Nanobody substitutions against a Rhizobium phosphopantetheine-binding protein

Target, a phosphopantetheine-binding protein from Rhizobium: PEGEAYARRSYEAPQGEVEQALAAIWTELLGLEQVSRHDHFFELGGHSLLAMRLLSRLKDEIVFSIELSTIFKNPTLSDLARELIIIFLSKNINQRKTPSVDLVSEE

Starting nanobody, numbered sequentially along the chain: EVQLVESGGGLVQAGGSLRLSCVASGIIISKYYMAWYRQPPGNERDWVATIALDLTNYADSVKGRFTVSRDNAKNTLYLQMNSLEPEDTATYYCWDKKRDIWGQGTLVTVSS

Co-folded model of the target and the binder:
Amino acid sequence: PEGEAYARRSYEAPQGEVEQALAAIWTELLGLEQVSRHDHFFELGGHSLLAMRLLSRLKDEIVFSIELSTIFKNPTLSDLARELIIIFLSKNINQRKTPSVDLVSEE
Amino acid sequence: EVQLVESGGGLVQAGGSLRLSCVASGIIISKYYMAWYRQPPGNERDWVATIALDLTNYADSVKGRFTVSRDNAKNTLYLQMNSLEPEDTATYYCWDKKRDIWGQGTLVTVSS
């Protein structure tokens, strides 16, 4: 059989900017050259500490605040990206409003 | 330091179009969660549109008429406003979520 082709699932590159941003973070955290959109965070060597670091990176770099459980429930790159998109679309109705102009000042 | 400056507001007739700009300095906006808000005269500031990465979302009142975008080369966030209505009259602000920083606003007046 063909060596690499036989031993691996077919590679499919991250699709869209959310998957690409996740892939950049995953490769750094996991010490990999690249990740497929079908790859599973925990099968690639991820664990709870790295998942916590993934949360921190998402908050700092992309300003996505999610629960740790979201990563465990959606462990493939594409599934996590889809969940981030759903969260993004559902959270905009609670956007911060300006301070009232009738109050003294808001620090 | 991070600074946001809006421009492009003005007086326009109903049915017209305007493009607002928000020039950012001190940050690179290509990834960041940013939004447009507007404050109609005598009212609270309301959400208009949000952009993060390649994702965009809009208030129901502006869907199909407004488009948020950004130009990474110019580090500028845009709001293209088409089919303007008098109810769109407001001061428009851009917002950077990470640092909770607002611009000073640009006034849009839509006349009948």

All structures and effects on binding were computed from a model of the interface, and none was measured.

Round 1 put valine in place of the nanobody's Ala52, a CDR2 residue resting against target Phe88. Predicted binding was essentially unchanged, and the starting design remained the current lead. Valine also touched Phe88, apparently fitting without gaining a new partner.

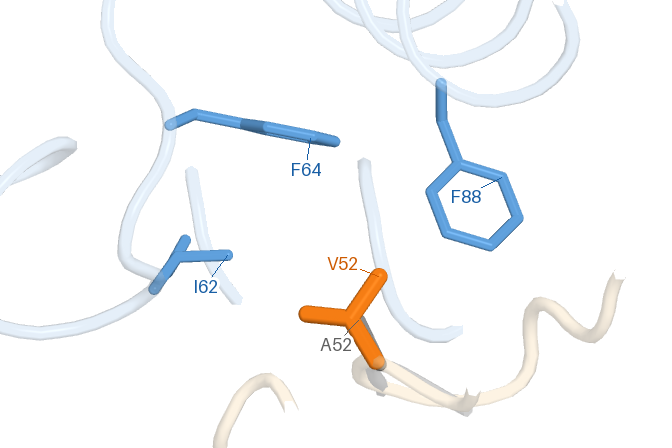
Valine in place of Ala52 near target Ile62, Phe64 and Phe88, with the old side chain gray, the new one orange and target residues blue. Dashes in these pictures mark polar contacts in a single prediction; the text follows the consensus of the predictions, so the two can differ.

Round 2 paired valine in place of Thr50 with asparagine in place of Leu53, both in CDR2. Thr50 had touched target Phe88 and Asn92, and Leu53 target Glu17, Val18, Ala21 and Ile62. The variant scored far below the current lead. No reliable pose emerged. A polar amide may suit that largely hydrophobic patch poorly, but either substitution could have been responsible.

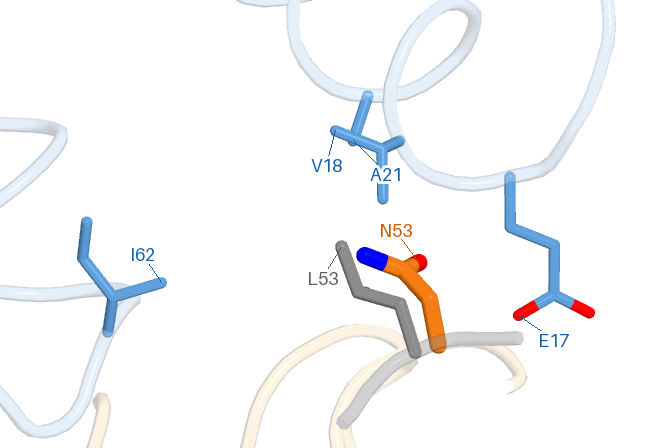
Asparagine in place of Leu53, with target Glu17, Val18, Ala21 and Ile62.

Round 3 tried tryptophan in place of Thr50, beside target Phe88 and Asn92. The model judged this variant much less likely to bind and could not place it confidently. The large indole may have had too little room.

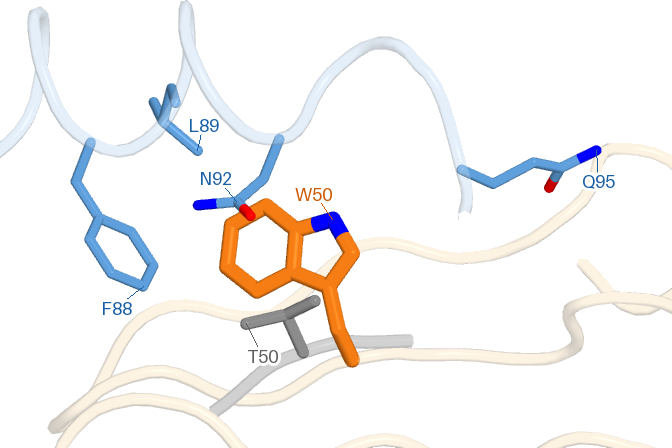
Tryptophan in place of Thr50, with target Phe88, Leu89 and Asn92.

In round 4, arginine went in place of Tyr32, a CDR1 residue lying against target Glu61. The variant was predicted to bind more tightly and became the current lead. Arg32 made no lasting target contact, and the nanobody's Leu53 lost touch with target Ala21. Positive charge near the target's acidic Asp60 and Glu61 might have helped at a distance.

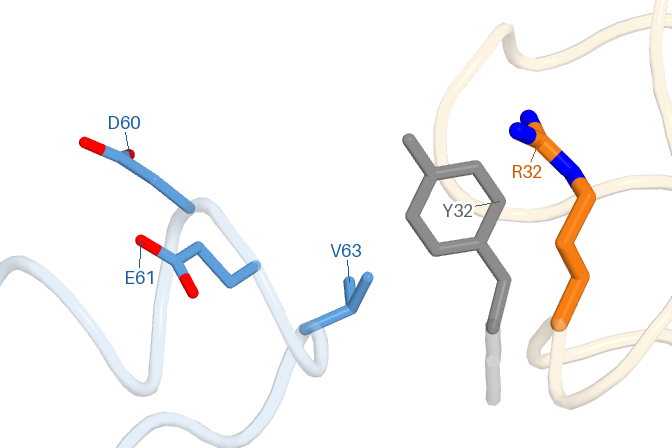
Arginine in place of Tyr32, with target Asp60, Glu61 and Val63.

Round 5 placed leucine at CDR3 position 99, where arginine had no consistent target contact. This was predicted to stabilize the complex and was carried forward with Arg32. Leucine had no steady partner either, so the contacts left the gain unexplained.

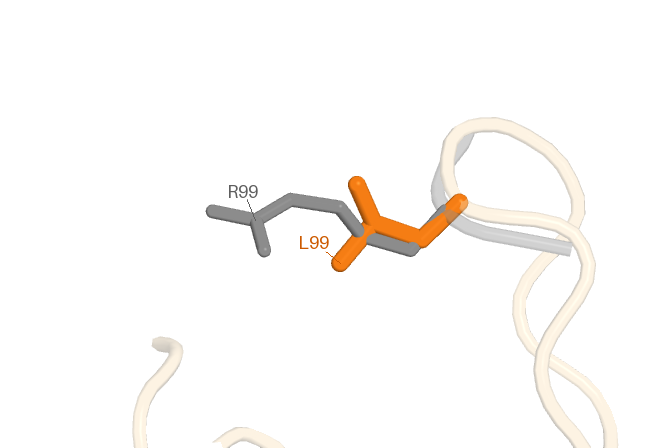
Leucine in place of Arg99, with the old binder overlaid on the new pose and no target residue close enough to draw.

Round 6 introduced proline in place of Leu53, which now touched target Glu17, Val18 and Ile62. The substitution was predicted to be very harmful, leaving no dependable pose. Like asparagine earlier, proline lacked leucine's hydrophobic reach, and it may also have distorted CDR2.

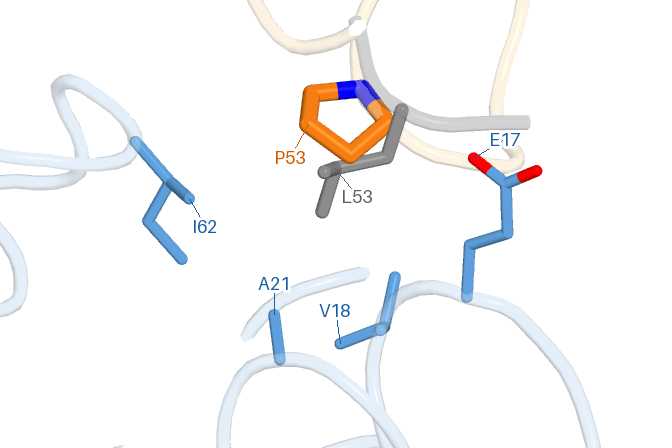
Proline in place of Leu53, overlaid on the earlier pose, with target Glu17, Val18, Ala21 and Ile62.

Round 7 used isoleucine in place of Thr50, then in contact with target Phe88. It scored far below the current lead, and its placement was uncertain. Isoleucine, tryptophan and valine all removed threonine's hydroxyl, suggesting a need for a small polar residue, although valine was never tested alone.

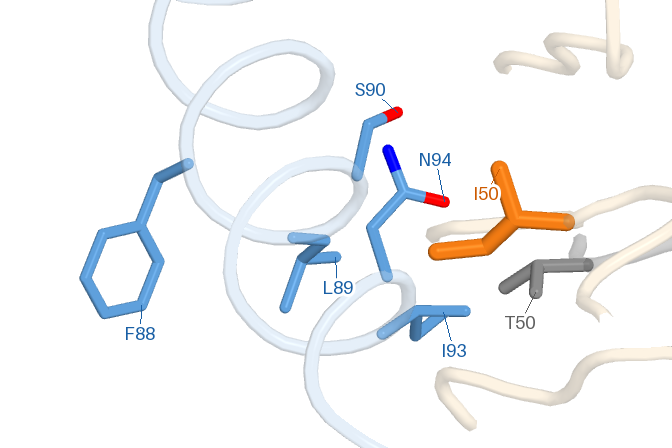
Isoleucine in place of Thr50, with target Phe88, Leu89 and Asn94.

Round 8 put aspartate in place of CDR2's Asn57, which lay against target Phe88 and Leu89 and hydrogen-bonded to the Leu89 backbone. The variant was predicted to bind more weakly. Aspartate kept the packing but lost the hydrogen bond, probably because its carboxylate cannot donate one as an amide can.

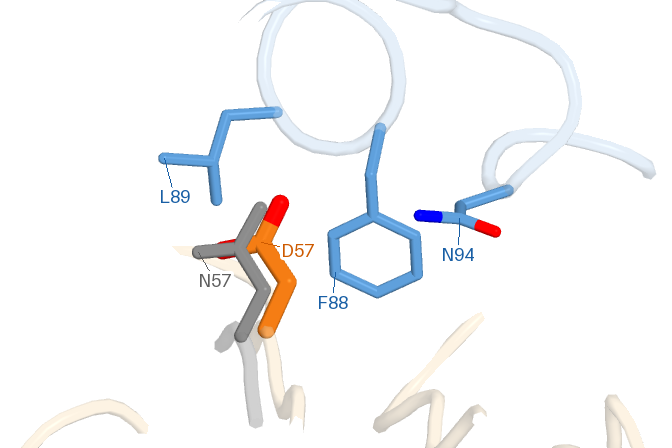
Aspartate in place of Asn57, with target Phe88, Leu89 and Asn94.

Round 9 tested tyrosine in place of the same Asn57, the partner of target Phe88 and Leu89. This was predicted to destabilize the complex severely. The model settled on no convincing pose, perhaps because the ring both removed the amide and crowded the site.

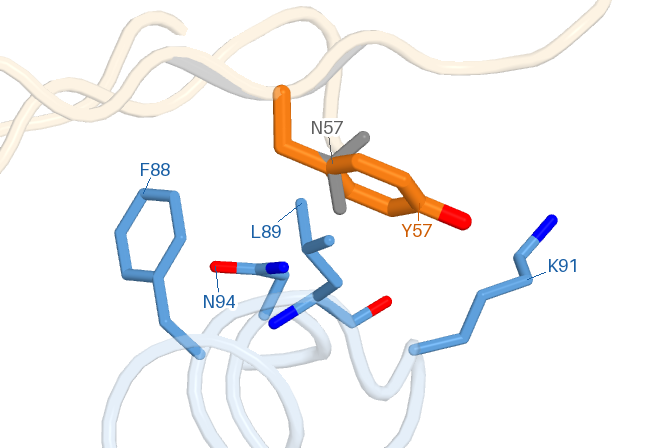
Tyrosine in place of Asn57, overlaid on the earlier pose, with target Phe88, Leu89 and Asn94.

In round 10, isoleucine went in place of Ala52, next to target Phe88. The variant scored below the current lead. Ile52 reached target Ile62 and Phe64 as well as Phe88, and the nanobody's Tyr37 gained a hydrogen bond to the backbone of target Lys97. These added contacts did not explain the drop, though isoleucine's shape may have fitted awkwardly.

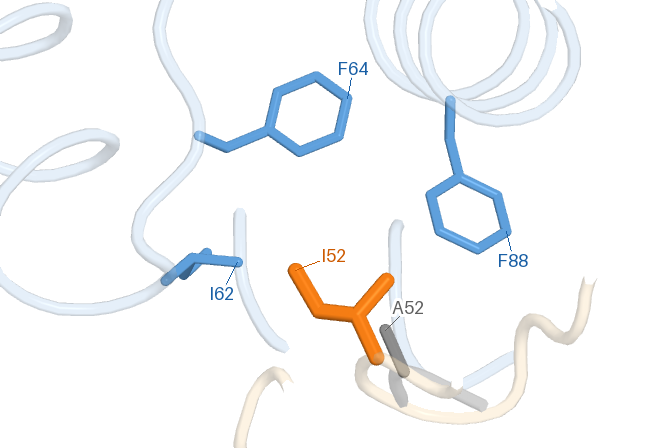
Isoleucine in place of Ala52, with target Ile62, Phe64 and Phe88.

Round 11 combined phenylalanine in place of Asn57, which touched target Phe88 and Leu89, with serine in place of Asp100, a CDR3 residue without a stable target contact. By the model, the pair was far less likely to bind, and no trustworthy pose was found. Loss of the amide would fit both earlier results at position 57, but serine's share was unknown.

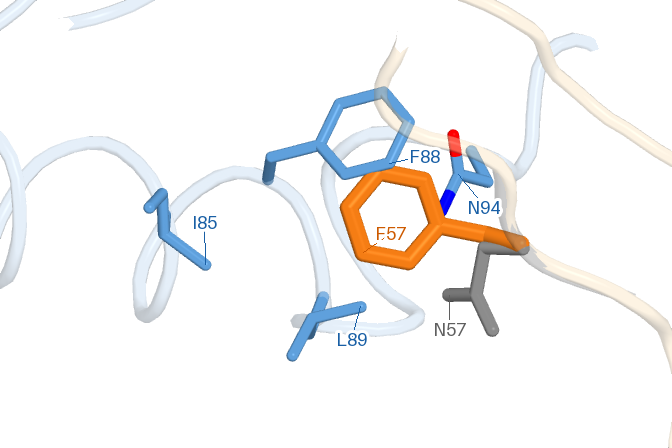
Phenylalanine in place of Asn57, overlaid on the earlier pose, with target Ile85, Phe88 and Leu89.

Round 12 brought proline in place of Tyr33 in CDR1 and serine in place of Asp54 in CDR2. Tyr33 had rested on target Val63 and Phe88. Asp54 had packed against target Glu17 and formed backbone hydrogen bonds with it, despite their like charges. Weaker binding was predicted, and the pose shifted.

Pro33 now met target Asp60, Glu61 and Phe64, while Ser54 still hydrogen-bonded to Glu17. The nanobody's Thr50 and Trp95 reached target Phe64, and its own Asp60 formed a salt bridge with target Lys91. However, its Asn57 left target Phe88, Lys97 left target Val63, and Lys98 lost a hydrogen bond to the target's Asp60 backbone. Removing the aromatic ring may have outweighed any relief of charge repulsion, though the effects were not separated.

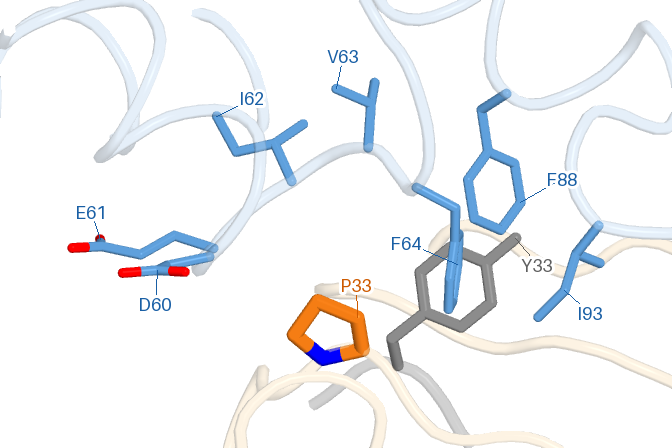
Proline in place of Tyr33, with target Asp60, Glu61, Val63, Phe64 and Phe88.

Round 13 restored tyrosine in place of Arg32, which had no persistent target contact. The reversal was predicted to be very harmful. Tyrosine found no steady partner, and the nanobody's Lys98 came away from target Val63. This supported an indirect role for arginine, although the contacts hardly accounted for so large a loss.

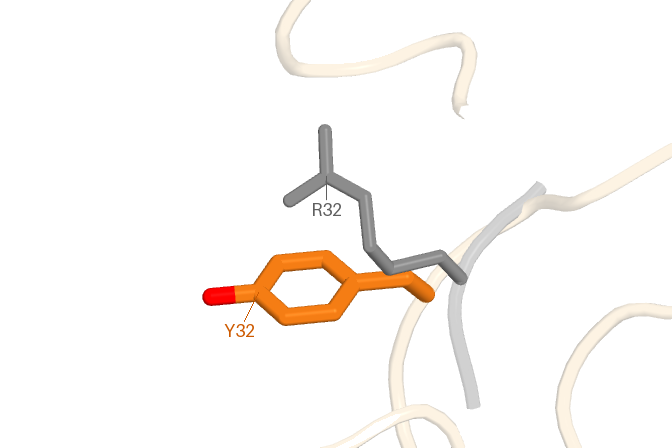
Tyrosine in place of Arg32, with no target residue close enough to draw.

Round 14 tried proline in place of Asp54, the hydrogen-bonding partner of target Glu17. The variant was predicted to bind much more weakly and had no well-defined pose. Serine had preserved a backbone hydrogen bond here, whereas proline has no backbone NH and may also have bent the loop.

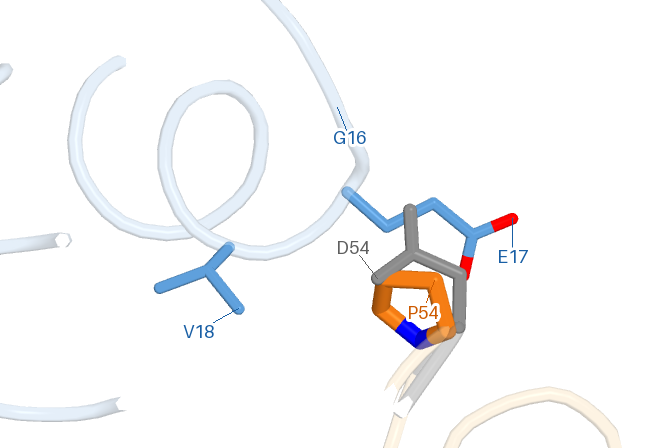
Proline in place of Asp54, overlaid on the earlier pose, with target Gly16, Glu17 and Val18.

Round 15 joined leucine in place of Ala52, beside target Phe88, with glutamate in place of Trp95, a CDR3 residue lacking a regular target contact. The pair scored above the current lead, and both substitutions were kept. Leu52 touched target Ile62 and Phe88, Glu95 had no steady target partner, and the nanobody's Lys97 lost contact with target Val63. Leucine branches farther from the backbone than valine or isoleucine and may have fitted better, but the gain could not be assigned to either substitution.

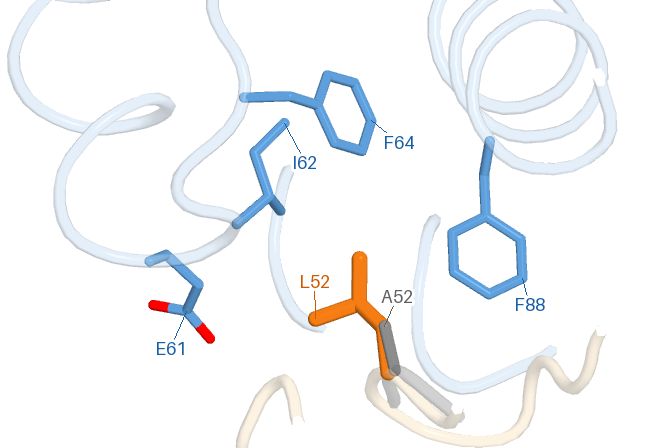
Leucine in place of Ala52, with target Ile62, Phe64 and Phe88.

Round 16 put arginine in place of Tyr33, whose ring now lay against target Val63, Phe64 and Phe88. This was predicted to destabilize the complex. Arginine still touched Val63 and hydrogen-bonded to the backbones of target Val63 and Ile93, but left both phenylalanines. As with proline, the new contacts apparently could not replace the aromatic packing.

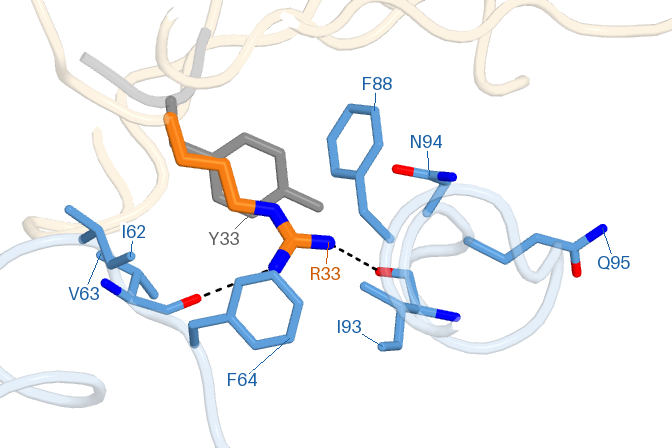
Arginine in place of Tyr33, with target Val63, Phe64, Phe88 and Ile93.

Round 17 introduced histidine in place of CDR2's Thr56, which only grazed target Phe88 and Leu89. It was predicted to be harmless but no improvement, so the current lead stood. Histidine brushed the same residues just as lightly, suggesting a tolerant edge position.

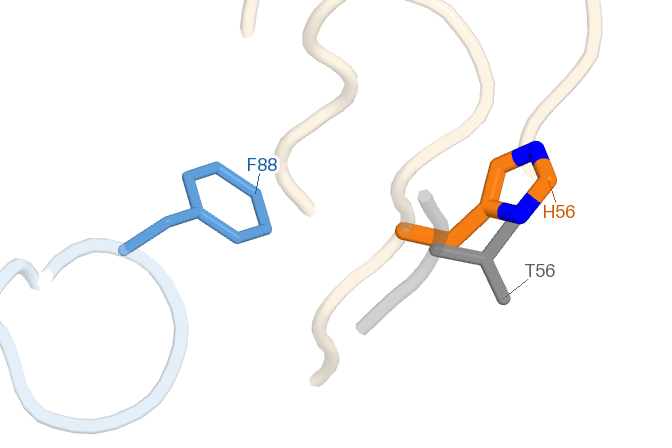
Histidine in place of Thr56, with target Phe88.

The best design came from round 15 and carried Arg32, Leu52, Glu95 and Leu99. It scored far above the start, with a moderately confident predicted interface.

Final nanobody: EVQLVESGGGLVQAGGSLRLSCVASGIIISKRYMAWYRQPPGNERDWVATILLDLTNYADSVKGRFTVSRDNAKNTLYLQMNSLEPEDTATYYCEDKKLDIWGQGTLVTVSS

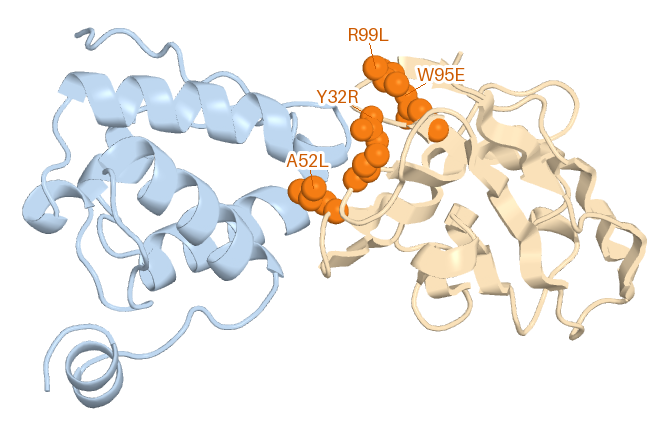
The whole final complex, with the target pale blue, the nanobody pale orange and side chains that differ from the start as orange spheres.

The predictions favored hydrophobic coverage of the target around Phe88, supplied mainly by CDR2. The nanobody's aromatic Tyr33 covered target Val63, Phe64 and Phe88. Its Leu52, adopted only together with Glu95, met target Ile62 and Phe88. Leu53 lay against target Glu17, Val18 and Ala21, and Leu55 against target Val18, Ile85 and Phe88. The nanobody's framework Trp47 added contact with target Asn94, and its Lys98 with target Val63.

Around this patch, the model preferred a small polar threonine at nanobody position 50, an amide at 57 to bond with the target's Leu89 backbone, and a backbone at 54 able to hydrogen-bond with target Glu17. Arg32 and Leu99 were predicted to help without steady target contacts. The predictions argued against larger hydrophobic residues at 50, isoleucine at 52, proline at 53 or 54, aspartate or aromatic rings at 57, tyrosine at 32, and giving up the ring at 33.